A binder for this site had to cover a long, largely helical surface of aliphatic and aromatic side chains while also accommodating the charged groups along its borders. Burying hydrocarbon is generally favorable, but stripping water from a charge is costly unless a partner takes its place. The target was transcription factor Pcc1 from Nematocida.

Target sequence: MKSKLELRITTERSDILQKCLSDAVGGIEIEKTDNEVVIRLEESGRLMKNAHVLVTYANYILKTINELEEFNKELEQ

Starting minibinder, 92 residues: QEKFFIEFFEGLFKDFKKKIKKLPKSGKLAKFFQKMMKKLIRMIKKIFRELRKTFPDDEEDIEIFERLSKKMFVVLFEEFFELFEKRIRKNQ

Predicted structure:
């Protein structure tokens, strides 16, 4: 029996998130649309560990993108 | 350890040396870029410490850390640099 894990992240910057996380760990597959990234992990003995790492990086990446976008709006005013 | 981070970041900054030299030395954009760079460095250090605390003594974790941190830095730096270039062109 094989366990799989799927992470769904809603973001307008799915392109950046995919670029940062692609091929980061063994057994990772990433799909994206304009508003969503779906990260799929296959059982490898490191499933939960790899999920933890990916969520941690995704959180920091998204926070940084938000700061960049806020800076851009501030400059337009 | 501090020596590890020094070597890691020196390698990253070597790849962007030319673009970094083109950045303005003062002003609102320069201060934001410096703040962002400090944030990225701080985040990478925090992630490493979290991984070592949670999963000690695993060499694969170090390789994953280096790969992900490099990708994160490269992608976000390019995004910030493109935004900076757009602002320069718009103000011309």
């Amino acid at each position: 029996m094989k366990s799989k894990l799927e992470l769904r992240i809603t973001t307008e910057r799915s392109d950046i998130l995919q670029k940062c996380l692609s091929d980061a760990v063994g057994g990772i597959e990433i799909e994206k649309t304009d508003n969503e990234v779906v990260i799929r992990l296959e059982e490898s003995g490191r499933l939960m560990k790899n999920a933890h790492v990916l969520v941690t990086y995704a959180n920091y990446i998204l926070k940084t993108i938000n700061e960049l976008e806020e800076f851009n709006k501030e400059l337009e005013q | 350890q501090e020596k590890f981070f020094i070597e890691f970041f020196e390698g990253l900054f070597k790849d962007f040396k030319k673009k970094i030299k083109k950045l303005p030395k003062s002003g609102k954009l320069a201060k934001f870029f410096q703040k962002m760079m400090k944030k990225l460095i701080r985040m990478i250090k925090k992630i490493f410490r979290e991984l070592r605390k949670t999963f000690p003594d695993d060499e694969e974790d170090i390789e994953i850390f280096e790969r992900l941190s490099k990708k994160m830095f490269v992608v976000l730096f390019e995004e910030f640099f493109e935004l900076f270039e757009k602002r320069i062109r718009k103000n011309q």

All structures and binding effects here were predicted rather than measured, so experiments might show something different.

The binder met the target mainly through its second and third helices. Each variant was built on the best design so far, the template, and compared with it.

## Variant 1: K28R

Lys28, in helix 2 of the binder, rested against the target's Leu75. With K28R, predicted affinity was maintained, and the template stayed as it was. The arginine only grazed Leu75. Both side chains are long, flexible cations, and a leucine offers nothing to the extra hydrogen-bonding groups of arginine, which may explain the tie.

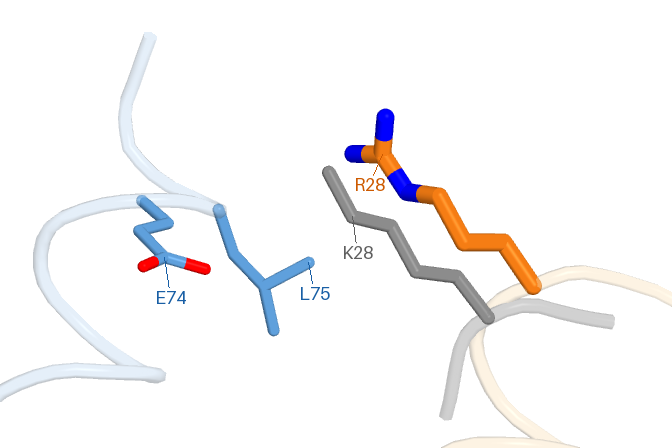
K28R beside target Glu74 and Leu75, with the old side chain in gray, the new one in orange and target residues in blue. Dashes in these pictures mark polar contacts in a single prediction; only those that persist from model to model count as bonds in the text.

## Variant 2: I47L

The binder's Ile47, in helix 2, lay against target Tyr57 and Tyr60. I47L made for an essentially unchanged binder in the prediction and was not kept. Leucine retained both tyrosines and also reached target Thr56. This aromatic patch seemed to accept either branching pattern in a hydrocarbon of this size.

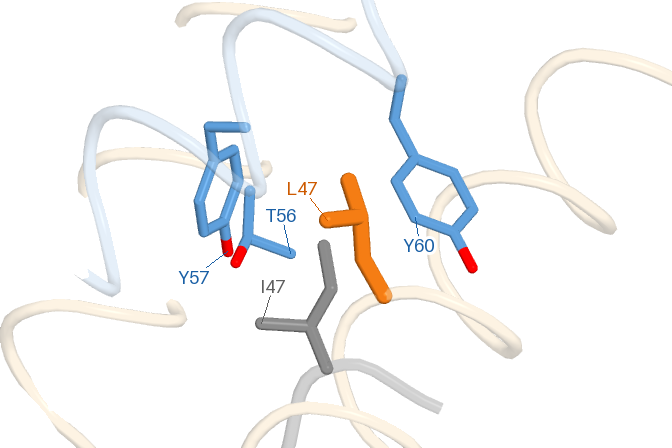
I47L with target Thr56, Tyr57 and Tyr60.

## Variant 3: E79V

Glu79, in binder helix 3, formed a salt bridge with target Arg13 and touched Ile16. Against the template, the E79V variant tied on computed affinity and was set aside. Valine gave up both contacts and met target Ile65 instead. Either the new nonpolar contact compensated, or the salt bridge had been worth little.

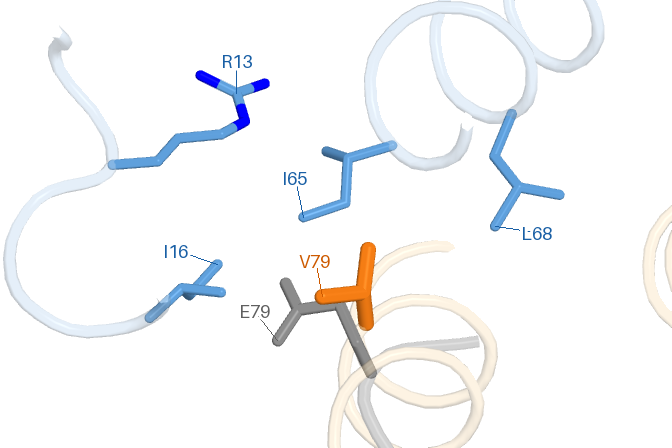
E79V with target Arg13, Ile16, Ile65 and Leu68.

## Variant 4: E50G

Glu50, in binder helix 2, only brushed target Thr56. With E50G, the binder was predicted to hold the target about as firmly, and the template stood. Glycine made marginal contact with target Tyr60. There was apparently little interaction to lose, and the usual cost of glycine in a helix did not show.

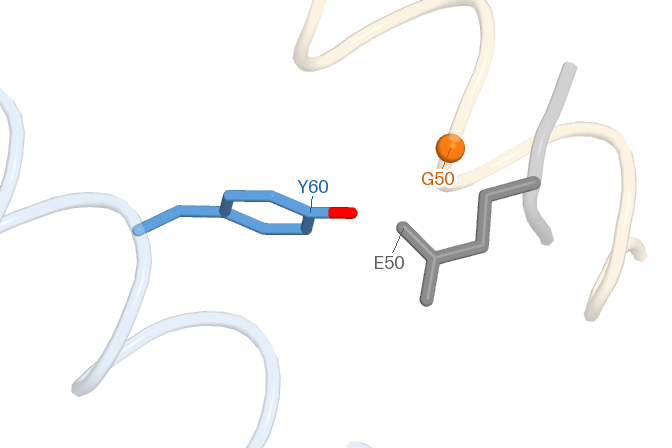
E50G near target Tyr60, with the old binder superimposed on the new pose.

## Variant 5: E79G

E79G removed the binder side chain that paired with target Arg13 and leaned on Ile16. Modelled affinity held steady, and the change was not adopted. Glycine had no lasting contact with the target. Since valine and glycine were both tolerated, the simplest reading was that Glu79 contributed little overall, as is common for salt bridges open to water.

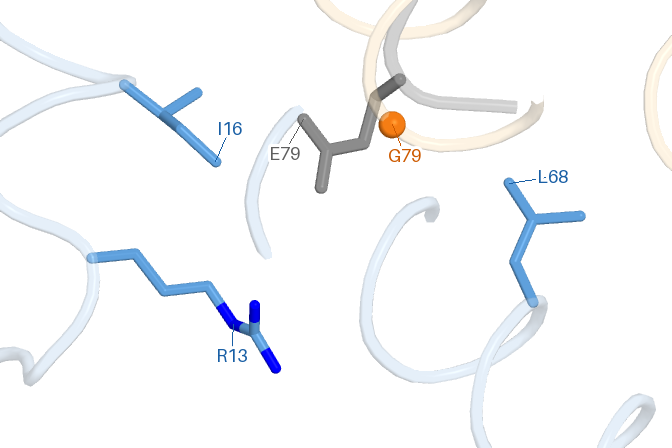
E79G with target Arg13, Ile16 and Leu68.

## Variant 6: F65L

Phe65, in binder helix 3, hydrogen-bonded through its backbone to target Tyr57. F65L gave a binder of much the same predicted strength, so phenylalanine stayed. Leucine preserved the bond and also settled against that tyrosine. A backbone interaction needs no particular side chain, which probably helped make the ring replaceable.

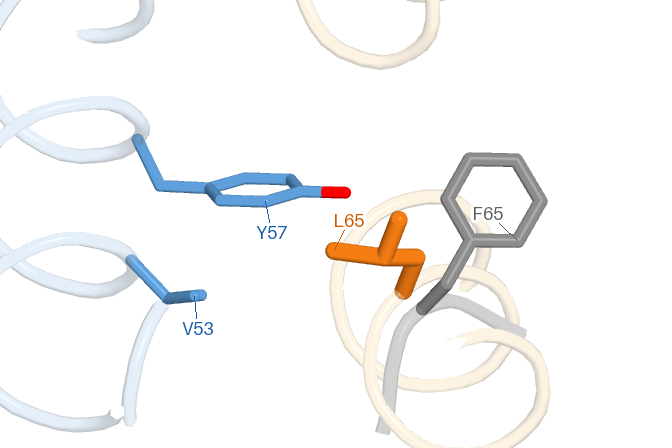
F65L with target Val53 and Tyr57.

## Variant 7: L76F

The binder's Leu76, in helix 3, touched target Thr64. Against the template, the L76F variant won on predicted affinity and became the new template. Phenylalanine kept Thr64 and extended to the target's Ile61, Ile65 and Leu68, spanning successive turns of one helix. The larger, flat side chain probably filled hydrophobic space that leucine had left open.

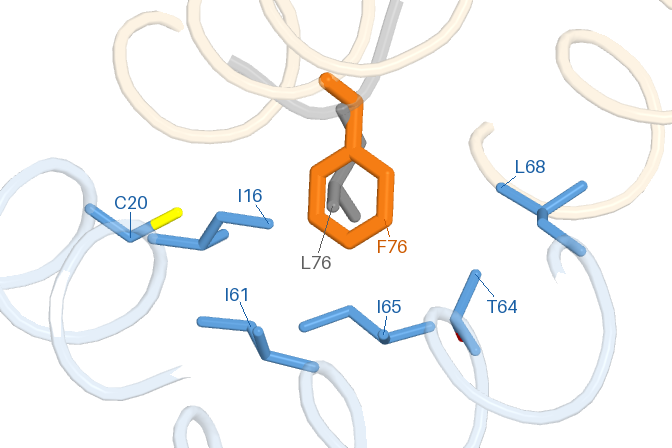
L76F among target Ile16, Cys20, Ile61, Thr64, Ile65 and Leu68.

## Variant 8: M43I

In the new template, Met43 of binder helix 2 lay across target Tyr60 and Thr64. With M43I, the binder was expected to hold on just as firmly, and methionine was retained. The shorter isoleucine kept Tyr60 but no longer reached Thr64, suggesting that nonpolar contact with the tyrosine was sufficient here.

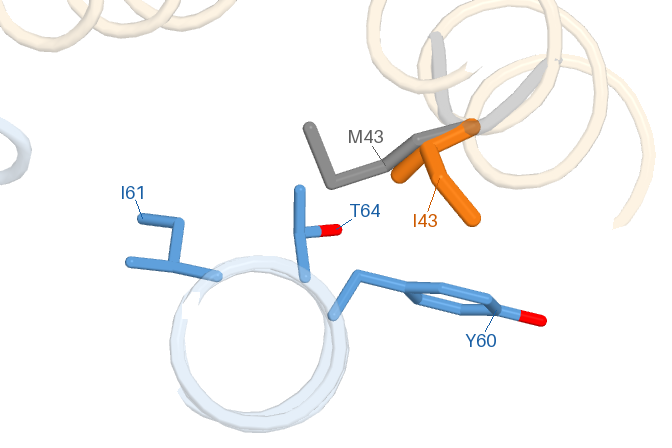
M43I with target Tyr60, Ile61 and Thr64.

## Variant 9: K22E

Lys22 sat in binder helix 1, with no persistent target contact. After the charge reversal K22E, computed affinity was maintained, and so was the template. Glutamate did not engage the target either, so the position was presumably too remote for its charge to matter.

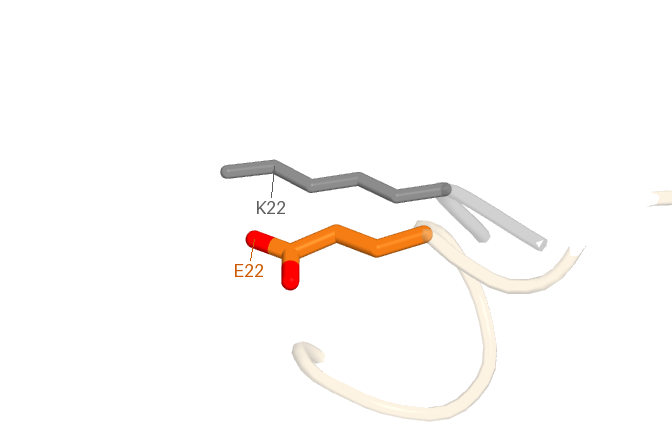
K22E, with no target residue near enough to be drawn.

## Variant 10: R87K

Arg87, toward the end of binder helix 3, hydrogen-bonded to target Asn72 and lay against Glu76 in a salt bridge. R87K made for a better binder in the prediction and was carried forward alongside L76F.

Lysine traded those partners for target Leu75, lying against it and hydrogen-bonding to its backbone. Nearby, binder Leu83 gained contact with target Leu68 as binder Phe76 lost it. The slimmer cation may have let this end of the helix seat better, although the contacts alone did not show why that should outweigh a salt bridge.

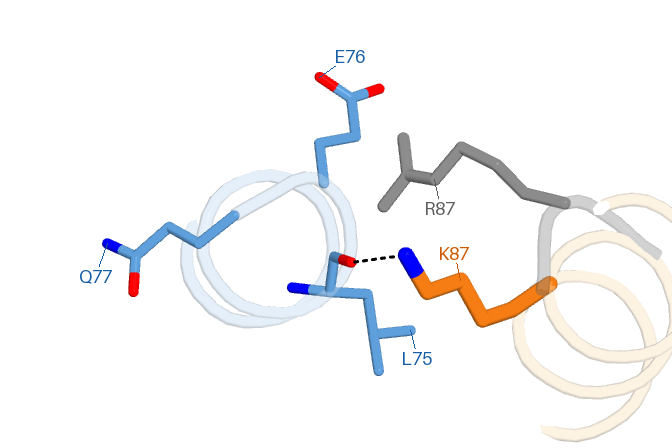
R87K with target Leu75, Glu76 and Gln77, the old binder superimposed on the new pose.

## Variant 11: F32Q

Phe32, in binder helix 2, leaned on target Leu75. The F32Q variant tied with the template on modelled affinity and was not kept. Glutamine only skimmed target Phe71, Glu74 and Leu75, while the binder's Phe80 and Leu83 picked up contact with Phe71. Those neighbors may have made up for the missing ring.

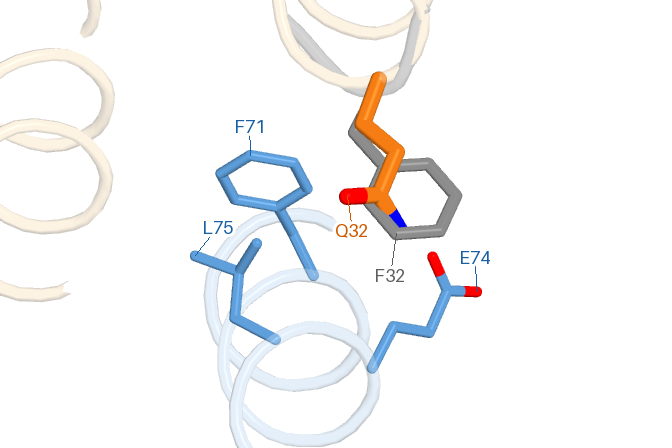
F32Q with target Phe71, Glu74 and Leu75.

## Variant 12: L51A

Leu51, in binder helix 2, nestled among target Val53, Thr56 and Tyr57. With L51A, the binder was predicted to hold the target less firmly, and the change was dropped. Alanine kept none of those contacts. Its methyl group was probably too short to cover this largely nonpolar patch, and contacts gained along binder helix 3 evidently did not compensate.

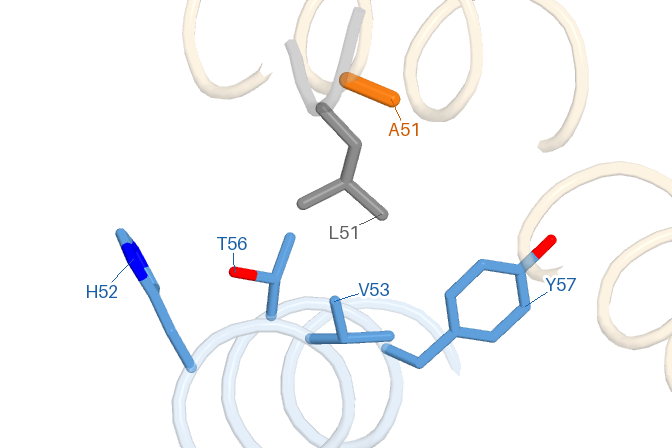
L51A with target His52, Val53, Thr56 and Tyr57.

## Variant 13: K39N

Lys39, in binder helix 2, ran alongside target Glu67 and formed a salt bridge with it. Predicted affinity was maintained with K39N, leaving the template in place. Asparagine still touched Glu67 and offered it a hydrogen bond. A neutral donor seemed to serve this carboxylate about as well as a full positive charge.

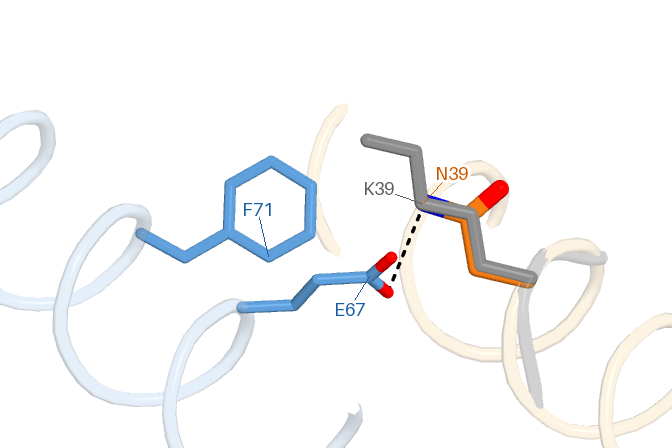
K39N with target Glu67 and Phe71.

## Variant 14: F76L

The binder's Phe76 now sat among target Ile16, Ile61, Thr64 and Ile65. F76L, which restored the original leucine while keeping Lys87, made for a worse binder in the prediction and was discarded. Leucine reached only Ile65. This agreed with the earlier exchange in the other direction: whether the binder carried Arg87 or Lys87, the ring appeared to fill this pocket better.

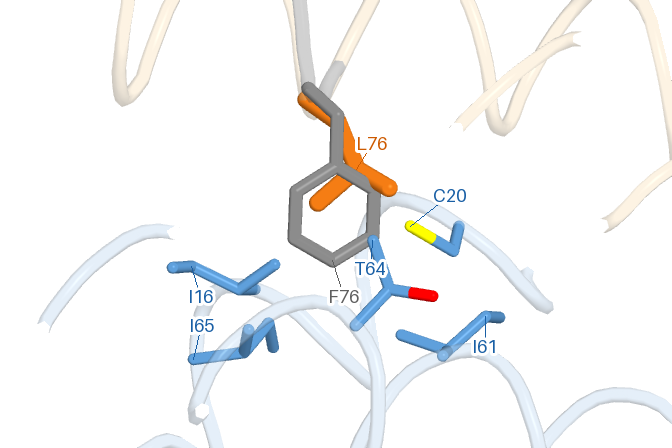
F76L among target Ile16, Cys20, Ile61, Thr64 and Ile65.

## Variant 15: E60P

Glu60, near the start of binder helix 3, lay against target Arg46 and paired with its charge. Against the template, the E60P variant lost on computed affinity, so glutamate stayed. Proline made no sustained target contact. The lost salt bridge was a plausible cause, but proline also restricts the backbone, and this variant could not separate the two effects.

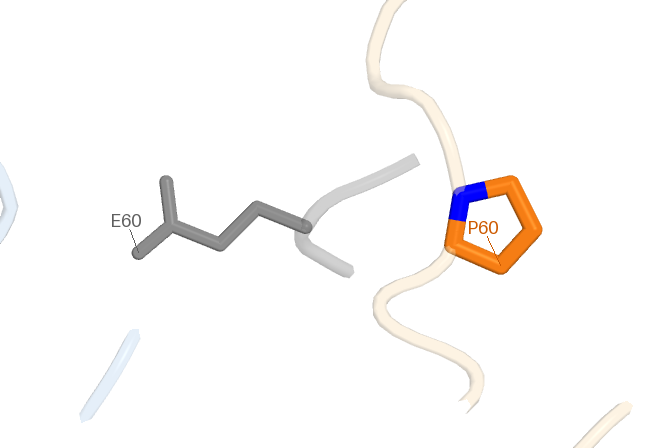
E60P, with the old binder superimposed on the new pose and no target residue near enough to be drawn.

## Variant 16: L68Y

The binder's Leu68, in helix 3, fitted against target Leu21, Ala24 and Tyr57. With L68Y, the binder was expected to hold the target less firmly, and leucine was retained. Tyrosine kept all those partners and added target Val25, so the local contacts did not explain the loss. The ring may have crowded the site, or its hydroxyl may have been poorly satisfied in nonpolar surroundings.

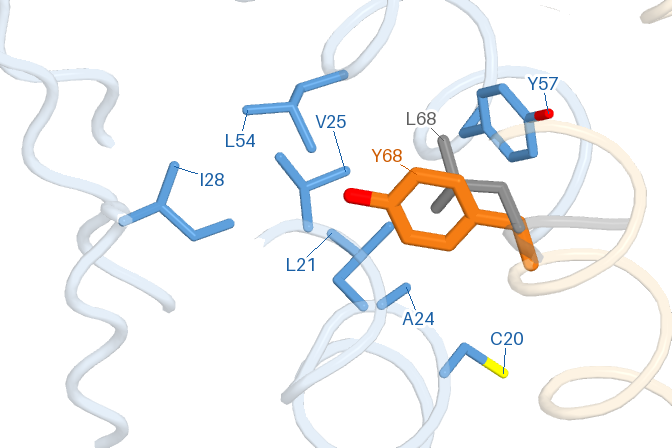
L68Y among target Cys20, Leu21, Ala24, Val25, Ile28, Leu54 and Tyr57.

## The final design

The best design was L76F+R87K. It was predicted to bind better than the starting design, and its interface was modelled with confidence.

Final sequence: QEKFFIEFFEGLFKDFKKKIKKLPKSGKLAKFFQKMMKKLIRMIKKIFRELRKTFPDDEEDIEIFERLSKKMFVVFFEEFFELFEKKIRKNQ

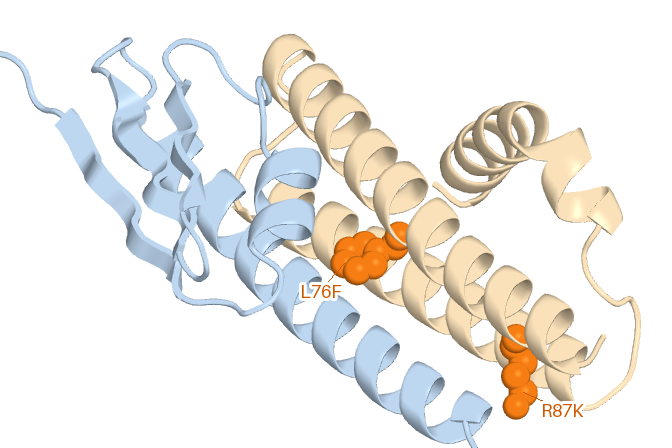
The final complex, with the target in pale blue, the binder in pale orange and the side chains that differ from the start as orange spheres.

## What this target wants from a binder

The predictions favored a hydrophobic interface with side chains sized to each site. Binder position 76 did better with phenylalanine than leucine against target Ile61, Thor64 and Ile65, the best-supported preference because it held in both directions. Binder position 51 called for the reach of leucine toward target Val53, Thr56 and Tyr57, while binder position 68 preferred leucine to the larger, more polar tyrosine.

Among the binder's polar positions, the predictions favored lysine over arginine at 87, by the backbone of target Leu75, and glutamate over proline at 60, opposite target Arg46. Salt bridges were not valuable in every case, since those to target Arg13 and Glu67 could each be given up without evident cost. Binder positions 22, 28, 32, 39, 43, 47, 50, 65 and 79 tolerated the changes tried, though conservative swaps such as I47L did not show that the contact itself was dispensable.

The changes to avoid, on these predictions, were shrinking the binder's Leu51 or Phe76, putting tyrosine in place of its Leu68, and replacing its Glu60 with proline.